Researcher: The target is a putative cell division FtsK/SpoIIIE protein from Lactococcus, possibly just one domain of it: MKKYNYTPIPLYHNVQWNLTSESCHILLLSPTGGGKSYLTAYLLAMAVKRGHTVYFVDAKNSDFGAIVKKAGIKVASTPEEIIDLLKFMVNKMESTYSEHYENRTIDFGANFSSLNLPAHILIFDEVLAGLHAGDKKQKQEMENLLKQIALKGRMAGFIICLTSQYLLSTDLPQSINSQCQTRIVLGSEVSEELFHIATRHYKKDLGTAYKGGVGRGYAVNPQTGLTYFESPKMVLKGYDYTGLLKKLKGDKHD

The starting binder is a nanobody, numbered sequentially along its chain: EVQLVESGGGLVQTGDSLRLSCAASGSVSISAEMAWFRQAPGKQRELVARVIFTSITGYADFAKVRFTISRDTAKQTVYLQMSSLRPEDTAVYYCAVRQNGVNYWGQGTQVTVSS

The predicted pose of the binder on its target:
């Protein structure tokens, strides 16, 4: 019986979230009102629907984080909780390597998909808020743990999705930032600087008018390069998102 | 683009030891999977050993006791230490790297073990 679905998660036209690819880690940047929360909810729901394990960081104690927690998803909010969650994920990742890769006779190039293992996906909402939620020592520890997941996680299925309203070039260690090869920027009011940080391109390089708006913007990954992007439709306001997630987790499936 | 050059092969006697080296040019990620394969005349290419990072290793059954794979990430080099060699180990030994969904192969180095 198939427990996990590894087919790429569709986003927009040929832009996909492929959990088994080198571009599995996501950086999502969107100023306030740009639609970040709707895309985040879509990514989370699709990962759960495919049978994967999702962990959520809710550093701002948002209404969305509370909704996700009620669905039985592990949610971390305080600096101590975030560090504990990241340690848990690193330990799980290391166990996956020791249990399934060390001393095995399986094919060269095997990954978590070929081993019938679930992905473990960290959605770190408002990553800057989370990194600055505690003292400097806690920030450094979070960054060190995130770095391990970003650098070592792909083959074992440990994936990060980092979101933020803004980002300066010095706000996120380059060792983490460079590992997020799927990069999305949404919104009508995206500065040239934010666009460059998000996409590695400048708005003037589009050769056309900027088309960003609510739920609309641009995506970059190795497969598509820089391309126009629209978020998949997702309804949140007035919707039983907790109930949706519980159904998708297969509380009613084998 | 990655290019791989194997070295260290040769003619040896049963019971001897031999160390193969494979140097990579171009950029090889620490997360890349590196491996040794071998192909004897008339047989299919088979995995000998693989390594991820510097310490997560795996071996074919015939290699588990007698062969050791290791990796020096600073030199972008992978090694295969072979001991207690047998005529059955005679083959062309190939270095492989997998990264970004692409497999890269060296041209191979001949190992011949005489009785």
């Amino acid at each position: 019986m198939k427990k996990y679905n590894y087919t790429p998660i569709p986003l927009y036209h040929n832009v996909q979230w492929n959990l088994t690819s080198e571009s599995c880690h996501i950086l999502l940047l969107s100023p306030t009102g740009g639609g970040k929360s709707y895309l985040t909810a879509y990514l989370l729901a699709m990962a759960v629907k495919r049978g994967h394990t999702v962990y959520f960081v809710d550093a701002k104690n948002s209404d969305f984080g509370a909704i996700v927690k009620k669905a039985g998803i592990k949610v971390a909010s305080t600096p101590e909780e975030i560090i504990d969650l990241l340690k848990f994920m690193v330990n799980k990742m290391e166990s996956t390597y020791s249990e399934h890769y060390e001393n095995r006779t399986i094919d060269f190039g095997a990954n978590f998909s070929s081993l019938n293992l679930p992905a473990h996906i960290l959605i770190f909402d408002e990553v800057l808020a989370g990194l600055h939620a505690g003292d400097k020592k806690q920030k450094q520890e979070m960054e060190n743990l995130l770095k391990q997941i970003a650098l070592k996680g792909r083959m074992a299925g440990f994936i990060i999705c980092l979101t933020s309203q803004y980002l300066l070039s010095t706000d996120l260690p380059q060792s983490i930032n460079s590992q997020c090869q799927t990069r999305i920027v949404l919104g009508s009011e995206v500065s040239e600087e934010l666009f460059h940080i998000a996409t590695r391109h400048y708005k003037k390089d589009l050769g056309t008018a900027y088309k960003g708006g609510v739920g609309r913007g641009y995506a970059v990954n190795p497969q598509t390069g820089l391309t126009y992007f629209e978020s998949p439709k997702m309804v949140l306001k007035g919707y039983d998102y907790t109930g949706l997630l519980k159904k998708l987790k297969g509380d009613k499936h084998d | 683009e990655v290019q791989l050059v194997e070295s260290g092969g040769g003619l040896v006697q049963t019971g001897d030891s031999l160390r193969l080296s494979c140097a990579a040019s171009g950029s090889v990620s620490i997360s890349a999977e590196m491996a040794w394969f071998r192909q004897a005349p008339g047989k299919q290419r088979e995995l000998v050993a693989r390594v991820i990072f510097t310490s997560i290793t795996g071996y074919a059954d015939f290699a588990k006791v007698r062969f050791t794979i290791s990796r020096d990430t600073a030199k972008q080099t992978v090694y295969l230490q072979m001991s207690s060699l047998r005529p059955e180990d005679t083959a062309v030994y190939y270095c492989a790297v997998r990264q970004n969904g692409v497999n890269y192969w060296g041209q191979g180095t001949q190992v011949t073990v005489s009785s």

Where does it sit?

Modeller: On a patch of helices and loops. The target's helices supply E94, Y97, L151, K152, M155 and Y101, and its loops supply E22 and the stretch from E102 to A110. The binder's CDR2 lies against target Y97 and Y101, while side chains from CDR1, CDR3 and the framework surround target F108. All structures and binding outcomes here are computed predictions, not measurements.

Researcher: How does G58V, in CDR2, change affinity for the target?

Modeller: It probably lowers it sharply. Binder G58 lightly brushes target N103 and R104. With valine there is no reliable modelled complex, so the new contacts are unknown. A branched side chain may not fit beside that loop, or the binder may need glycine's backbone flexibility.

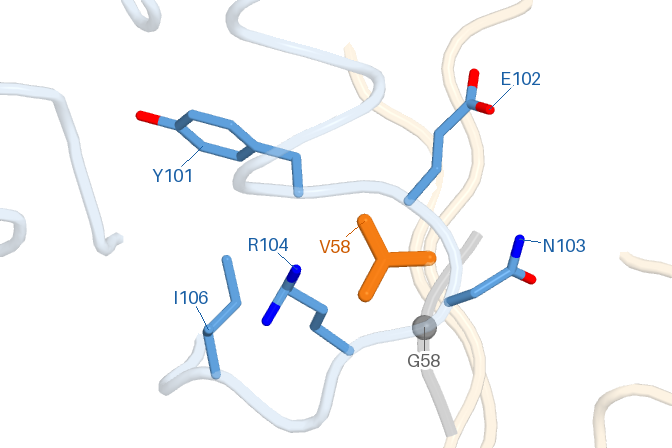
Binder edit G58V near target Y101, E102, N103, R104 and I106, with the old side chain gray, the new one orange and target residues blue. Each close-up shows one of several predicted models, with close polar atoms joined by dashes; only those that persist from model to model count as bonds in the text.

Researcher: Identify the impact of A35G in CDR1, together with R98H in CDR3, on binding strength.

Modeller: Predicted binding strength increases. Binder A35 rests against target F108, whereas glycine hardly reaches it. H98 keeps the arginine's contacts with target F108 and G109, and binder R50 now meets F108 too. The smaller residues may let that aromatic ring settle in more comfortably, but neither edit can be credited alone. Both are carried forward.

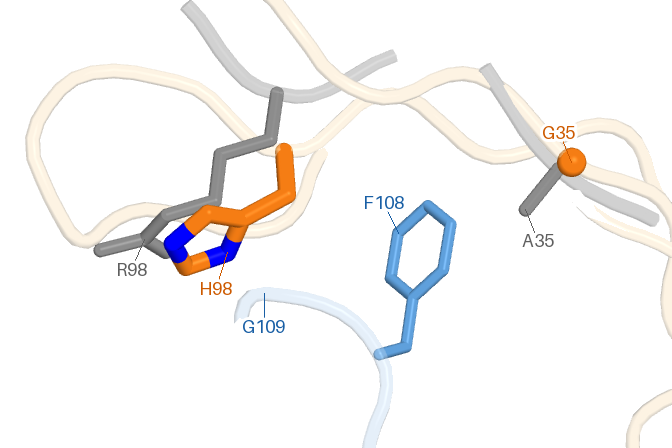
Binder edits R98H and A35G with target F108 and G109.

Researcher: Tell me whether M34A in CDR1, with T57L in CDR2, leaves binding better or worse than in the best design so far.

Modeller: Much worse, by prediction. Binder position 34 only grazes target F108, before and after. Binder T57 makes a backbone-to-backbone hydrogen bond with target N103, which disappears with leucine. Binder R50 gains a hydrogen bond to the backbone of target I106, but loses its hold on Y101 and F108. CDR2 may have shifted, or removing methionine may have disturbed the nanobody's core; the paired edits leave that open.

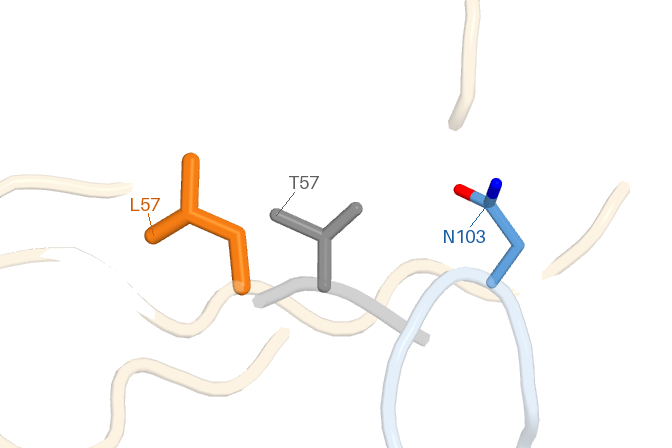
Binder edit T57L with target N103.

Researcher: How does G58Q change affinity?

Modeller: It probably lowers it a great deal. Where glycine makes only faint contact, glutamine lies against target R104 and hydrogen-bonds to its backbone. Binder I30 also gains contact with target L151. Those gains do not explain the result. As with valine, I suspect a cost in space or backbone shape.

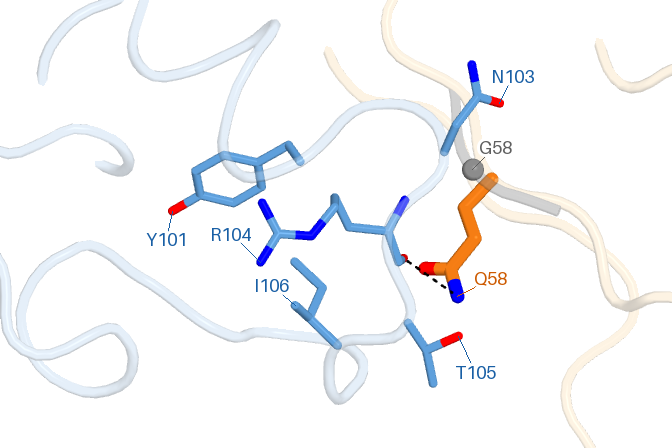
Binder edit G58Q with target Y101, N103, R104, T105 and I106.

Researcher: What impact does A96L, in CDR3, have on binding strength?

Modeller: Predicted strength falls steeply. Both alanine and leucine touch target F108. Binder L47 now reaches that ring as well, while binder R50 stops resting against target Y101. Leucine is chemically a good partner for phenylalanine, so size is the likelier problem: it may push the ring aside and disturb the neighbouring fit.

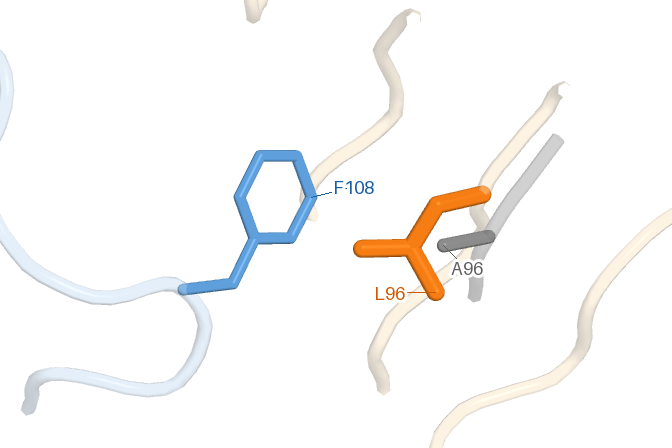
Binder edit A96L with target F108.

Researcher: Does S55Y, in CDR2, leave binding better or worse?

Modeller: Better, in the prediction. The short serine only skims target E102. Tyrosine reaches target E94, lies against it, and forms hydrogen bonds with E94 and K152. Its ring offers contact surface, and its hydroxyl can both donate and accept hydrogen bonds, which plausibly suits neighbouring acidic and basic side chains. S55Y joins A35G and R98H in the best design so far.

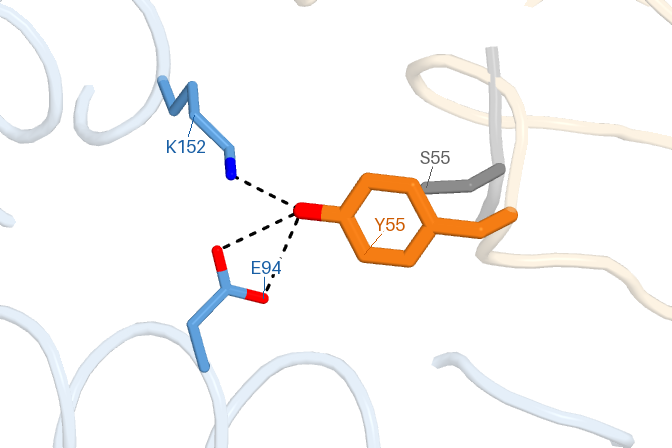
Binder edit S55Y with target E94 and K152.

Researcher: How does F53D, also in CDR2, change affinity?

Modeller: It probably lowers it greatly. Binder F53 lies against target Y97 and K152. Aspartate forms a salt bridge with K152 but gives up Y97, while binder R50 gains contact with target I106. An exposed charge pair seems a poor trade for a ring that can cover both a tyrosine and the hydrocarbon stem of a lysine.

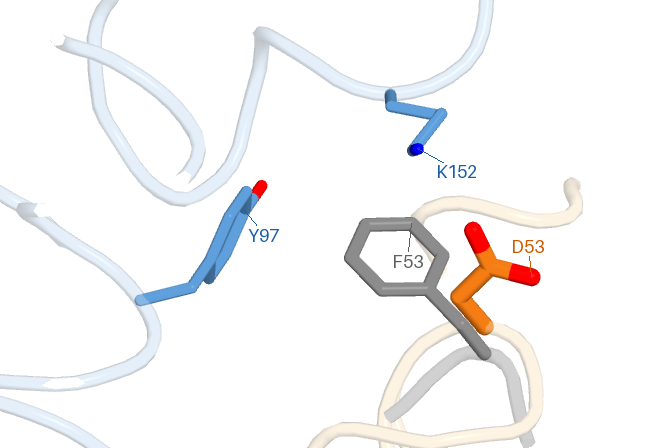
Binder edit F53D with target Y97 and K152.

Researcher: Identify the impact of N100S, in CDR3.

Modeller: Predicted binding strength is essentially unaffected. Binder N100 touches target E22 and hydrogen-bonds to it, whereas serine scarcely reaches it. Meanwhile binder S31 gains contact with target K152. Either that compensates, or the E22 bond is worth little, as is common for polar contacts competing with water. The best design so far keeps N100.

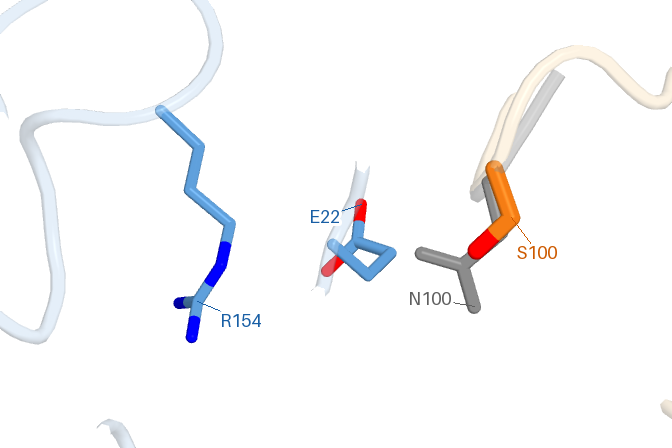
Binder edit N100S with target E22 and R154.

Researcher: Is binding better or worse with F53S?

Modeller: It is predicted to be far worse. Serine loses the ring's contacts with target Y97 and K152 and only brushes L151. Binder Y55 also lets go of target E94, and binder R50 loses its hydrogen bond to the backbone of target Y101. New hydrogen bonds from binder S29 and S31 to target E22, and from S31 to target R154, do not make up for it. Taken with aspartate, this suggests that F53 supplies nonpolar bulk that steadies CDR2.

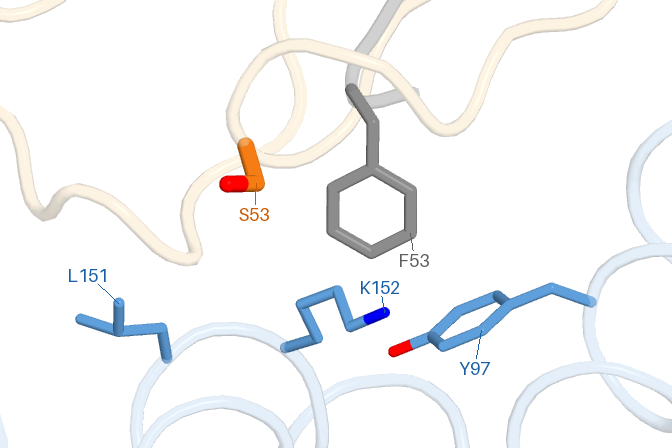
Binder edit F53S with target Y97, L151 and K152.

Researcher: How does G58Q change affinity now that the binder carries Y55?

Modeller: It probably lowers it, plainly though less severely than before. Glutamine again replaces glycine's light touch with a close contact to target R104 and a hydrogen bond to its backbone. The contacts still do not account for the loss, but every replacement tried points to a preference for glycine.

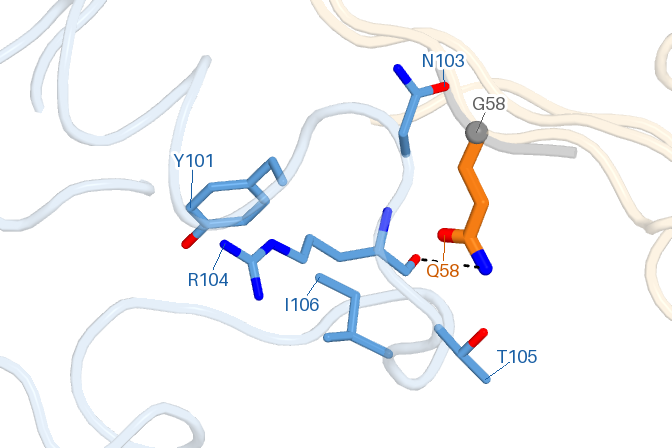
Binder edit G58Q with target Y101, N103, R104, T105 and I106.

Researcher: What impact do Y55F and H98Y have together?

Modeller: Predicted binding strength drops heavily. The binder gets no trustworthy placement, so I can only reason from the old contacts. Phenylalanine lacks the hydroxyl that binder Y55 offers to target E94 and K152. At binder position 98, tyrosine is larger than histidine and could crowd target F108 and G109. Either edit, or both, could be responsible.

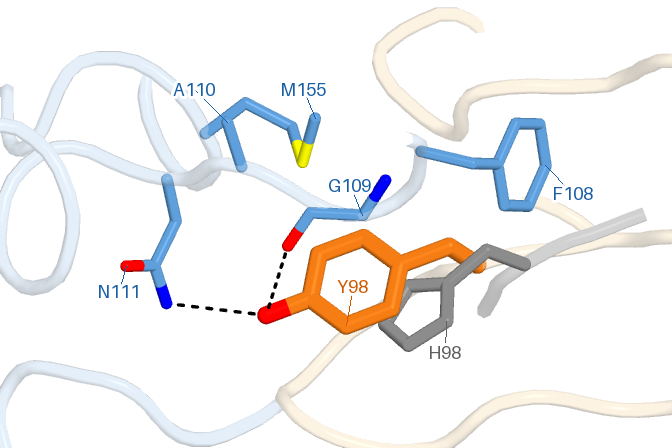
Binder edit H98Y with target F108, G109, A110, N111 and M155.

Researcher: Tell me whether E33M, in CDR1, leaves binding better or worse.

Modeller: Better, according to the prediction. Binder E33 touches target F108 and M155 and hydrogen-bonds to the backbone of G109. Methionine gives up that bond but fits against F108, G109 and M155, and binder R50 gains contact with target I106. A flexible, uncharged chain likely suits these greasy surroundings better than a carboxylate, which is costly to strip of water. E33M is carried forward.

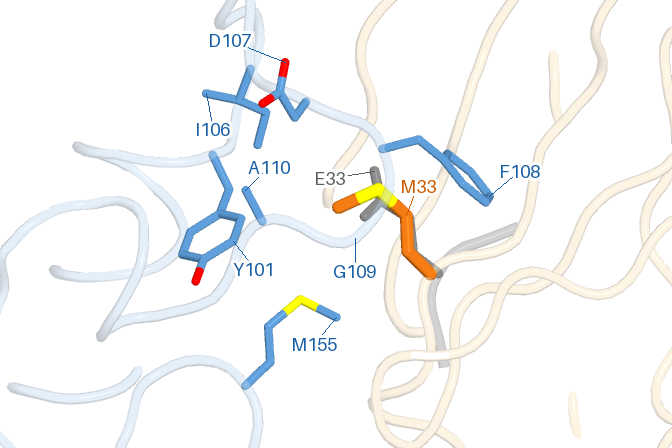
Binder edit E33M with target Y101, I106, D107, F108, G109, A110 and M155.

Researcher: How do F53K and I56V, both in CDR2, change affinity?

Modeller: They probably lower it substantially. Lysine keeps the phenylalanine's contacts with target Y97 and K152 and adds a salt bridge to target E94. Valine keeps the isoleucine's contacts with target Y97 and Y101 but loses E102. Binder Y55 loses its hydrogen bond to target K152, and binder T57 its bond to target E102. Gains from binder S31 to target R154, and binder R50 to target Y101, do not offset this. The result fits a preference for the ring at position 53, though the shorter valine may share the blame.

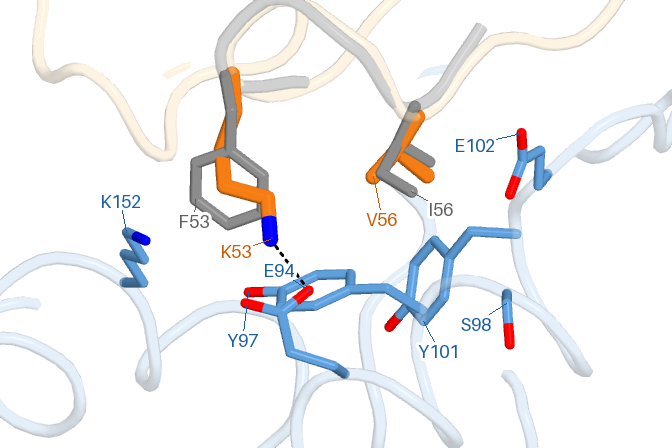
Binder edits I56V and F53K with target E94, Y97, S98, Y101, E102 and K152.

Researcher: Identify the impact of Y55H.

Modeller: Predicted binding strength decreases. Histidine loses the tyrosine's hold on target E94 and K152 and merely grazes E102, much as serine does. Binder M33 gains contact with target Y101, and binder N100 a hydrogen bond to target E22, but these fall short. Histidine is aromatic and polar, yet apparently lacks the reach. Y55 stays.

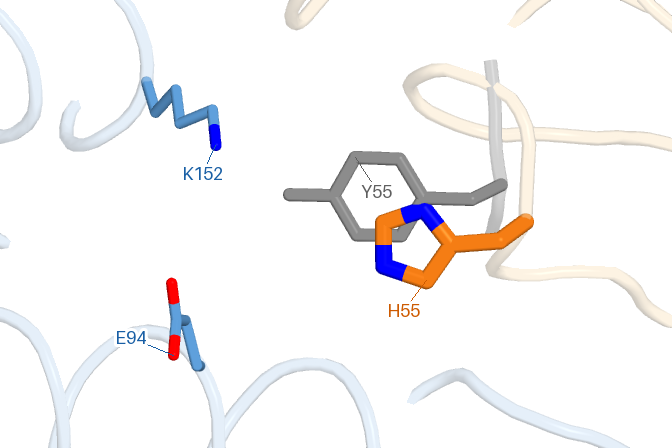
Binder edit Y55H with target E94 and K152.

Researcher: Which design is best overall?

Modeller: The one carrying E33M, A35G, S55Y and R98H. It is predicted to bind far better than the starting nanobody, with a confidently modelled interface.

Its sequence is: EVQLVESGGGLVQTGDSLRLSCAASGSVSISAMMGWFRQAPGKQRELVARVIFTYITGYADFAKVRFTISRDTAKQTVYLQMSSLRPEDTAVYYCAVHQNGVNYWGQGTQVTVSS

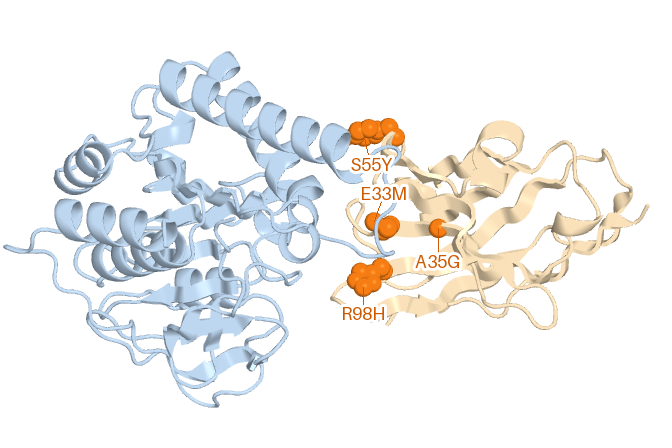
The whole final complex, with the target pale blue, the binder pale orange and side chains that differ from the start as orange spheres.

Researcher: What does this target want from a binder?

Modeller: The predictions favor a close but uncrowded fit around target F108, supplied by binder M33, F37, R50, A96 and H98. They favor methionine over glutamate at binder position 33, a small residue at 96, and G35 with H98 as a pair.

Along the target's helices, they favor nonpolar bulk from binder I52, F53 and I56 around target Y97, and a tyrosine at binder position 55, long and polar enough to reach target E94 and K152. Binder R50 and T57 hydrogen-bond to the target between Y101 and R104, with glycine preferred next door at binder position 58. Binder position 100 looks more forgiving, at least of serine.

The changes to avoid, on these predictions, are adding a side chain at binder position 58, enlarging 96, shortening 55, and trading the ring at 53 for a small polar or charged group, even one that gains a salt bridge.